Side-chain changes in an antibody Fv modeled against thioredoxin

The site on this Bacillota thioredoxin posed a mixed chemical problem. Exposed tryptophan, proline, isoleucine and methionine side chains lay beside a helix rich in lysine and arginine, so a binder had to cover nonpolar surface while accommodating flexible positive charges. All structures and binding effects described here were computed, and none was tested by experiment.

Target sequence: MSDKITYLTDENFESVLSGAKAAVVDFYADWCGPCMSMVSLYDQLAEEYDGKVVFCKVNTDEQKRLAIKNKVMSIPCFMFYKDGSMAERHDGTMSEVDFKKKLDAIL

Starting Fv: VH: QVQLQESGPELVKPGASVKISCKASGYDFEESFMSWVKQSNGKSLEWIGIIIFLDDDTNYNQKFKGKATLTVDQASSTAYMQLNSLTSEDSAVYYCVRIDYGSRGYDYWGQGTTLTVSS VL: DIVLTQSPSSIYASLGERVTLTCKASQDIFKMVNWFQQKPGKSPKTLIYRSSFSADGVPSRFSGGGSGQDYSLTISSLEFEDIGIYYCLQNLKYPQTFGGGTRLEIK

Computed backbone of the complex, before any changes:
């Protein structure tokens, strides 16, 4: 588990995202196999993009209201933010190549 | 105990509109979705859409955009579906269904509202 | 849209038999599958969510399983009250979609 990951709740979601020039949010649950398959890649990318993109996670079981407000039904769900606004949303897993492409687009 | 009570059966003429209600009790609406489902010919099931009680946000099956309008009244714990420009193809049983977000499960179904569109 | 294909369309089985129904998805749905039972003249009732978890009050003879594109519902020992139509639903992606149903009858 990387110390470069910020865990979001109802209380800090807006302030963290509005305070970052670029951010990505991973909506997950511990029972979700595809979510768990992305953990190593997400941790790797959080280290690689440290200082460029703020990497965040939302546990949808602990933050149900936040997940519902963001219309997250399928998980994993990745939301890419640029200048405090959502630039892209991706439902499902993705390859390292595709993930990096989306991260570079919000720099 | 969770209960979803739908309005009674409707017999209407082509071209009319109808509004079906679904009164919910026994659970917290603010952390759930209400789904609507059409059952045709006693078998075929189609998802119409969902609505979130918190801020009336909806997501519709493209097939039902313009046909169905979903709303909620939080004060009365009632969800509504309005069906417009009715034809005989709209004759069906319509269900409201709660989606529990934690499980992602459809866990409680209304008893169904039979709609008959006849000239 | 994700297509769910249920097979067989009808099952004729004896009391006490083990019965297996299948639901094949047009793409990986990551265990985001619900199973419903509809008895004659009644509204549907949820049996299984997330592929393998039993809803409250569901008899232990009902079990679900599968992954990827291939999912199943098993009744370990058929009882007379199990007559009805069984449906699967995917709720991974919008629009959410149902299978065509499997009718279960007693010989």

Binder residues are marked HC (heavy chain) or LC (light chain), and unmarked residues belong to the target. Numbering is sequential along each chain. Each trial modified the best design so far, called the template, and was compared with it.

With HC E30->L + HC G102->R + LC Y94->W, the binder was predicted to bind much less tightly. HC E30 had formed a salt bridge with R65, HC G102 had grazed W31, D61 and K64, and LC Y94 had grazed M73. The variant could not be placed reliably, so a lost charge pair and crowding by arginine were only possible causes.

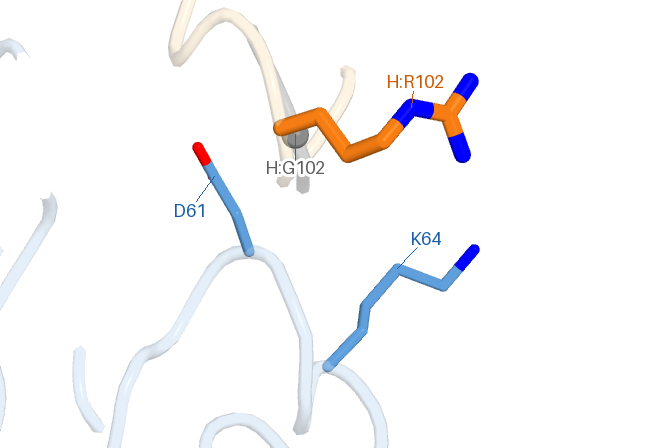
HC G102->R is shown near D61 and K64, with the old residue in gray, the new in orange and the target in blue. Here and below, any dashes link polar atoms that lie close in one sampled model; a bond that most other predictions lack is treated as absent in the text.

Once HC E31->R + HC S32->N + HC F33->Y were made, the modeled interaction was undermined. The first two positions had lightly touched I68, and HC F33 had rested against M73. No dependable complex emerged, although reversing a negative charge beside a basic helix may have been unfavorable.

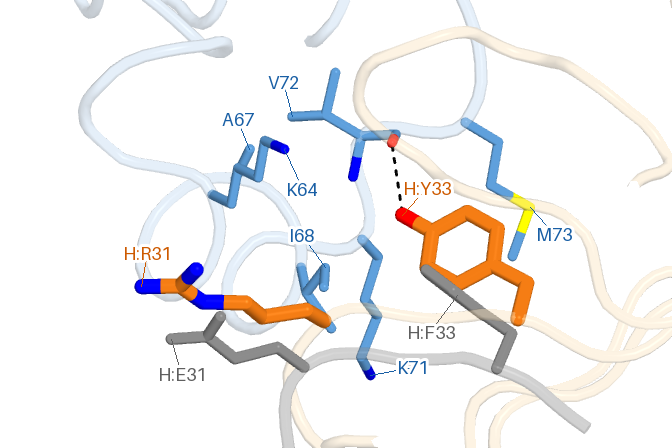
HC F33->Y and HC E31->R are shown with K64, I68, K71 and M73.

Introduced into the template, HC E30->F + HC Y101->Q produced a loss in predicted binding. HC Y101 had contacted T60, K64, A67, I68 and V72 and hydrogen-bonded to the V72 backbone. The new arrangement was uncertain, but glutamine lacks that broad ring, and phenylalanine cannot form the salt bridge to R65.

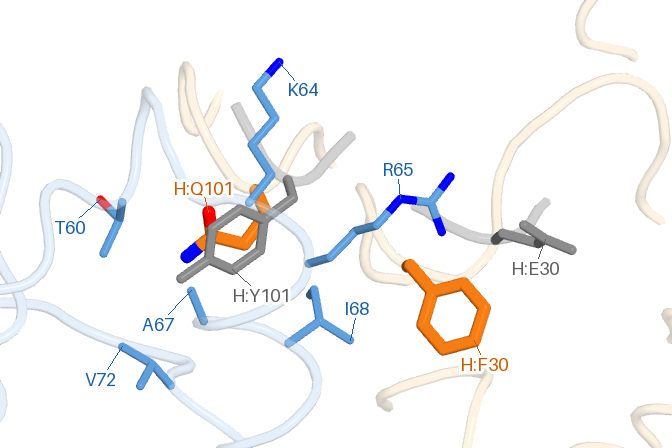
HC Y101->Q and HC E30->F are shown with K64, R65, I68 and V72.

With HC F33->W + HC D57->W, the binder was predicted to bind about as tightly. HC W33 reached beyond M73 to I68, K71 and V72, while HC W57 lay against K71 as the aspartate had. The broader contact brought no net benefit, and the starting design remained the template.

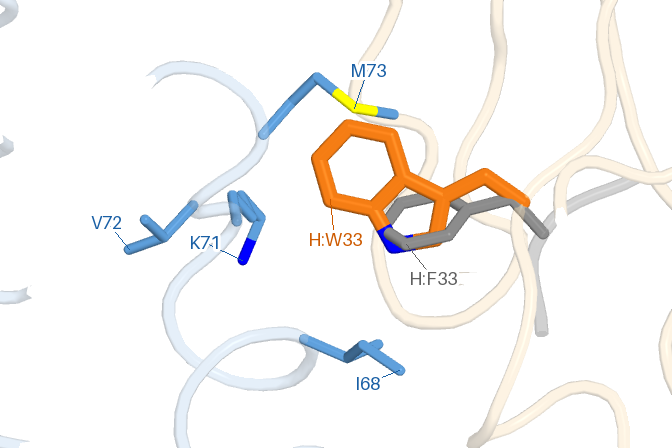
HC F33->W is shown with I68, K71, V72 and M73.

Once HC I52->V + HC Y101->R + LC R50->K were made, the computed interaction was severely undermined. HC I52 had contacted I68, LC R50 had contacted W31, and HC Y101 had lain along the basic helix. Arginine near K64 could have been repelled, but the model gave no trustworthy placement to check this.

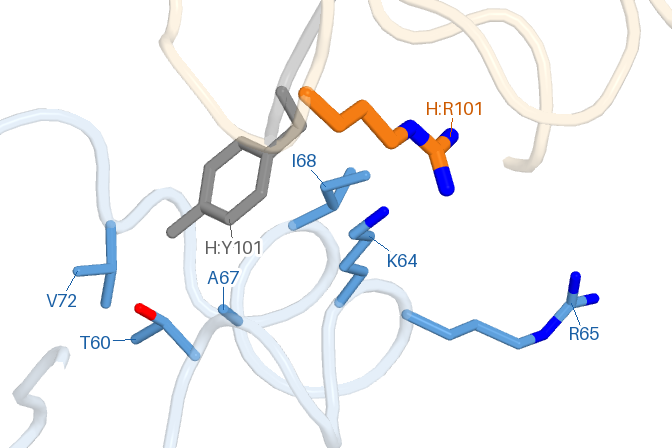
HC Y101->R is overlaid on the earlier pose near K64, R65, I68 and V72.

Introduced into the template, HC D28->T + HC L54->E + HC T58->A produced a gain in predicted binding. None of these positions touched the target steadily before or after, although HC I52 gained contact with K71. Glutamate may have suited the nearby positive charge, but the contacts did not clearly explain the gain. All three changes were carried forward.

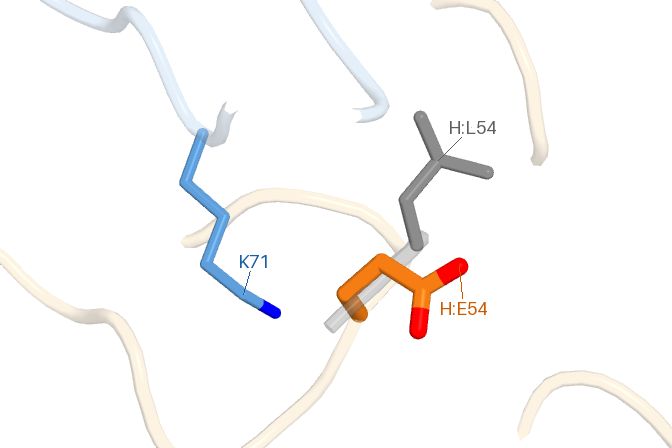
HC L54->E is shown with K71, with the old binder overlaid on the new pose.

With HC E30->D + LC F30->R + LC Y94->N, the binder was predicted to bind far less tightly. LC F30 had covered G33 and P34, LC Y94 had met M73 and S74, and HC E30 had skimmed R65 and I68. The variant had no reliable placement. Exchanging two aromatic rings for polar groups plausibly cost nonpolar packing.

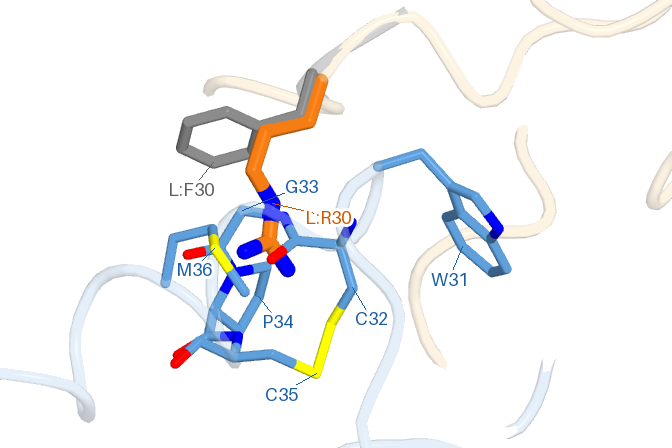
LC F30->R is overlaid on the earlier pose near W31, G33 and P34.

Once HC F33->L + HC D57->V were made, the modeled interaction was strengthened. HC L33 gave up steady contact with M73, while HC V57 stayed against K71. Elsewhere, HC E31 gained contact with K64 and HC Y101 lost T60. Valine may have suited the hydrocarbon stem of the lysine, although neither change was isolated. Both entered the template.

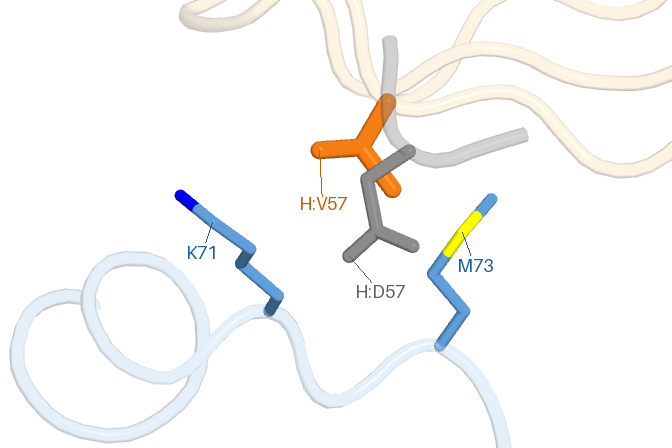
HC D57->V is shown with K71 and M73.

Introduced into the template, HC I52->L + LC F30->L + LC L92->A produced a large loss in predicted binding. HC L52 still met K71 and M73, and LC L30 still met G33 and P34, but LC A92 no longer reached P34. LC Y94 lost its packing and backbone hydrogen bond with M73, while HC V57 and HC R104 gained contacts there. Thinner coverage of P34 may have contributed.

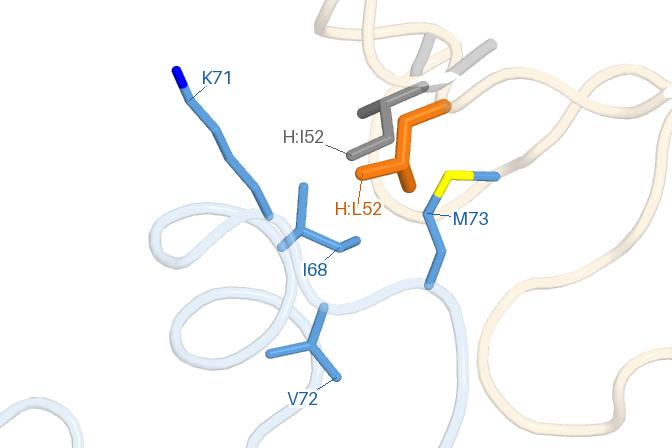
HC I52->L is shown with I68, K71, V72 and M73.

With HC I52->L + LC Y94->L, the binder was expected to bind much less tightly. HC L52 kept K71 and M73, but LC L94 made no steady contact, forfeiting the tyrosine's packing and backbone hydrogen bond at M73. Salt bridges from HC E30 to R65 and HC D55 to K71 also disappeared. These losses apparently outweighed a new contact between HC L33 and M73.

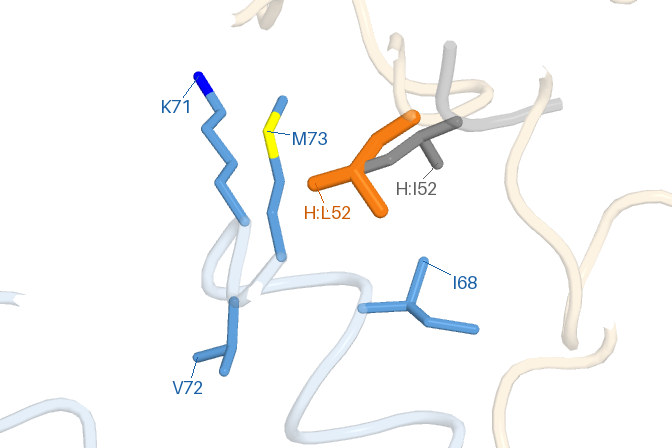
HC I52->L is drawn beside I68, K71, V72 and M73.

Once HC D56->G + LC F30->L were made, the computed interaction was greatly weakened. HC D56 had made no steady contact, whereas LC F30 had covered G33 and P34. The complex was too uncertain to interpret, leaving both loss of the ring and a loop loosened by glycine as candidates.

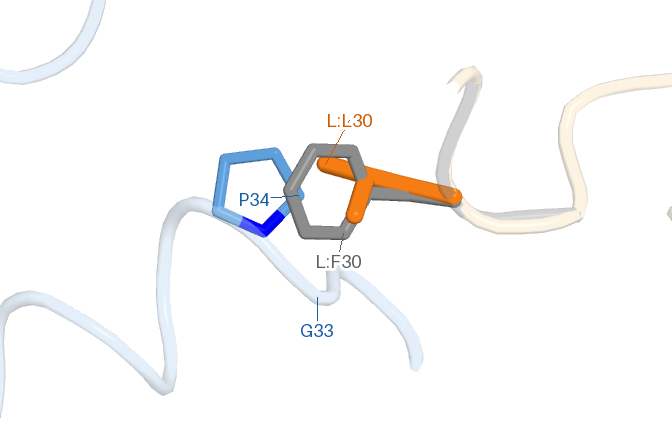
LC F30->L is overlaid on the earlier pose beside G33 and P34.

Introduced into the template, HC G102->A + LC F30->L produced a large loss in modeled binding. The HC G102 backbone had hydrogen-bonded to W31, close to where LC F30 met G33 and P34. The new contacts could not be established. Alanine restricts backbone shape more than glycine, which may have compounded removal of the ring.

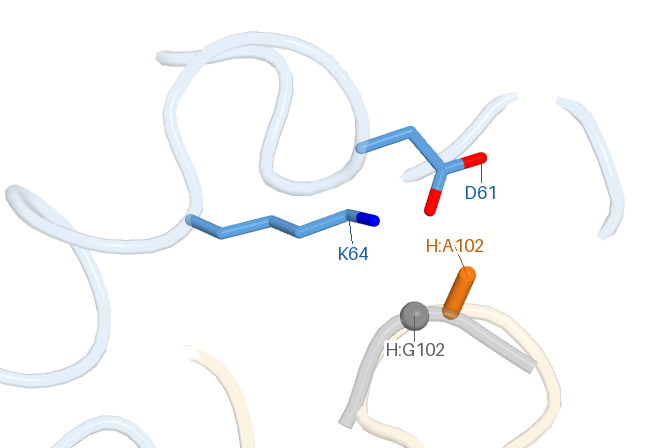
HC G102->A is shown with D61 and K64.

With HC E30->Y + HC E54->I + HC R104->A, the binder was predicted to bind less tightly. HC Y30 lost the R65 salt bridge and only brushed I68, HC I54 made fuller contact with I68, and HC A104 still touched W31. Packing of HC E31 against K64 and LC Y94 against M73 was lost. Removing two acids near the basic helix may have cost more than the added packing returned.

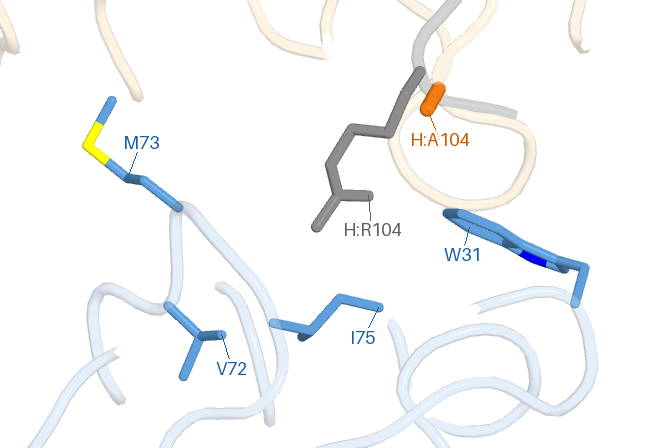
HC R104->A is shown with W31, V72, M73 and I75.

Once HC I52->L + HC D55->M were made, the modeled interaction was strengthened. HC L52 added I68 to its contacts with K71 and M73, and HC M55 exchanged a K71 salt bridge for packing against I68, K69 and K71. HC E54 replaced HC E30 as the partner of R65, and HC V57 gained packing with M73 as LC Y94 lost it. Flexible nonpolar chains probably suited I68 and the neighboring lysine stems. Both changes were carried forward.

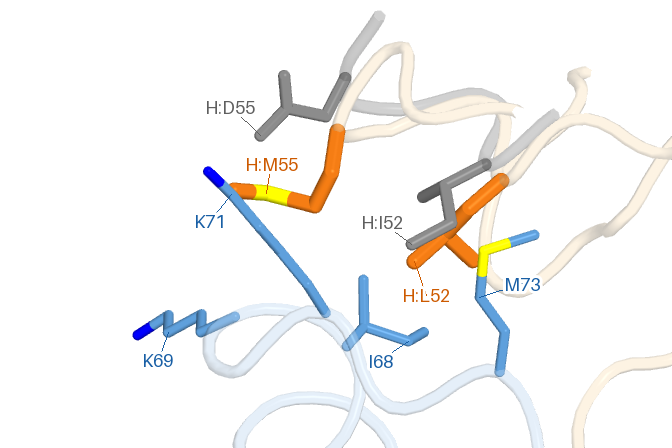
HC I52->L and HC D55->M are shown with I68, K69, K71 and M73.

Introduced into the template, HC Y101->F + LC L92->Y produced a loss in predicted binding. HC F101 retained A67, I68 and V72 but lost K64 and the hydrogen bond to the V72 backbone. LC Y92 stayed on P34, and HC R104 gained a hydrogen bond to the M73 backbone. The missing hydroxyl was a likely cause, though it was not tested alone.

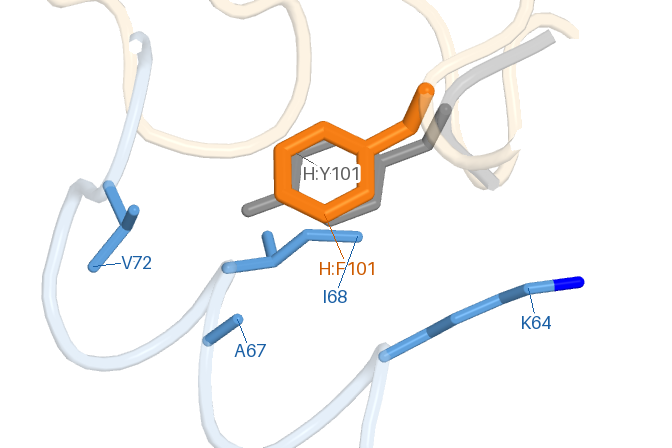
HC Y101->F is shown with K64, A67, I68 and V72.

With HC G102->A + LC F30->L + LC V33->L, the binder was predicted to bind far less tightly. HC A102 pressed against K64, which glycine had only grazed, LC L30 kept G33 and P34, and LC position 33 stayed out of contact. HC E31 gained a salt bridge to K64, and HC R104 a hydrogen bond to the M73 backbone. These contacts did not explain the loss.

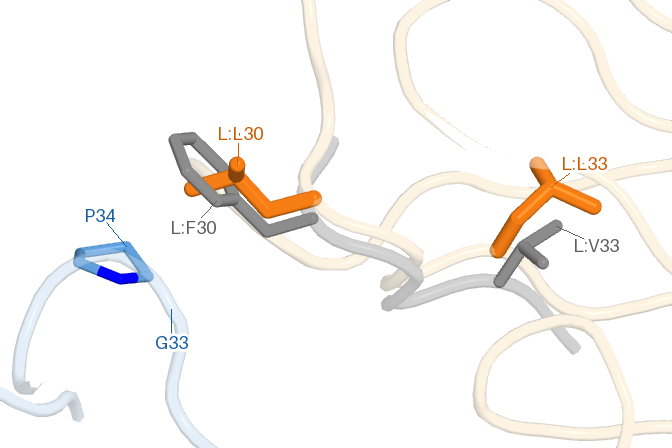
LC F30->L and LC V33->L are shown with G33 and P34.

Once HC F29->L + LC S51->A were made, the computed interaction was preserved at about the template's level. Neither position contacted the target steadily before or after. The salt bridge from HC E54 to R65 disappeared without evident cost, and the changes were not adopted.

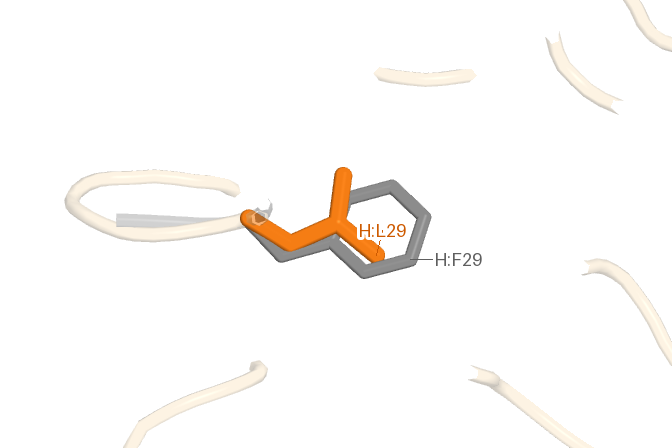
HC F29->L is shown with no target residue close enough to draw.

Introduced into the template, LC F30->L + LC K93->T + LC Y94->L produced a large loss in predicted binding. LC L30 kept P34 but lost G33, LC L94 lost the hydrogen bond to the M73 backbone, and LC position 93 remained out of contact. HC M55 also lost K69. New hydrogen bonds from HC G102 to W31 and HC R104 to M73 apparently could not offset removal of both rings.

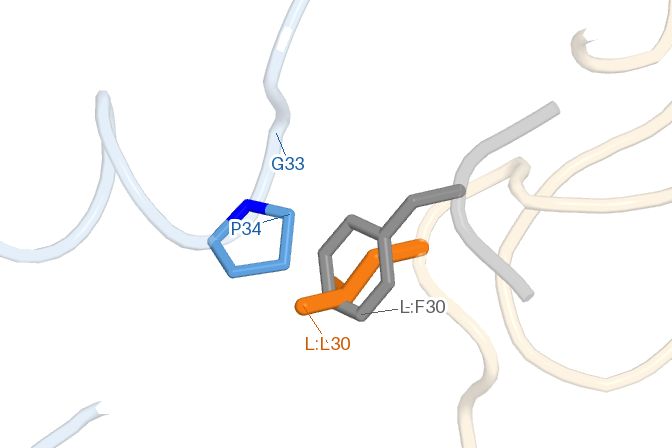
LC F30->L is shown with G33 and P34.

The best design carried HC D28->T + HC F33->L + HC I52->L + HC L54->E + HC D55->M + HC D57->V + HC T58->A, with the light chain unchanged. Its interface was modeled with confidence, and its predicted binding was far better than that of the starting design.

Final Fv: VH: QVQLQESGPELVKPGASVKISCKASGYTFEESLMSWVKQSNGKSLEWIGIILFEMDVANYNQKFKGKATLTVDQASSTAYMQLNSLTSEDSAVYYCVRIDYGSRGYDYWGQGTTLTVSS VL: DIVLTQSPSSIYASLGERVTLTCKASQDIFKMVNWFQQKPGKSPKTLIYRSSFSADGVPSRFSGGGSGQDYSLTISSLEFEDIGIYYCLQNLKYPQTFGGGTRLEIK

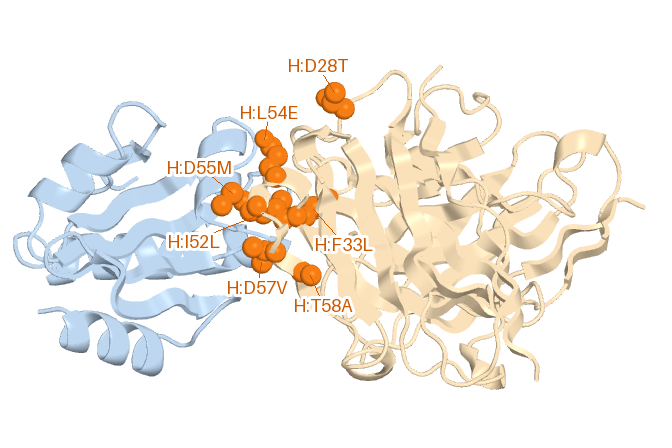
The final complex is shown with the target in pale blue, the binder in pale orange and the changed side chains as orange spheres.

Overall, the predictions favored aliphatic or methionine side chains at HC positions 33, 52, 55 and 57, covering I68, M73 and the lysines K69 and K71, with an acid such as HC E54 near R65. They favored keeping tyrosine at HC 101 and LC 94, where it hydrogen-bonded to the backbone of V72 and M73, respectively. LC F30 and LC L92 covered P34, while HC R104, LC M32 and LC R50 lay against W31.

The predictions argued against replacing LC F30, LC Y94 or HC G102, since every such variant fared far worse, and against replacing HC Y101, even with phenylalanine. Variants that altered HC E30 or HC E31 also fell behind, and tryptophans at HC 33 and 57 added nothing together. Because changes always came in groups, these preferences remained inferences: HC I52->L appeared in two large predicted losses as well as in the best design.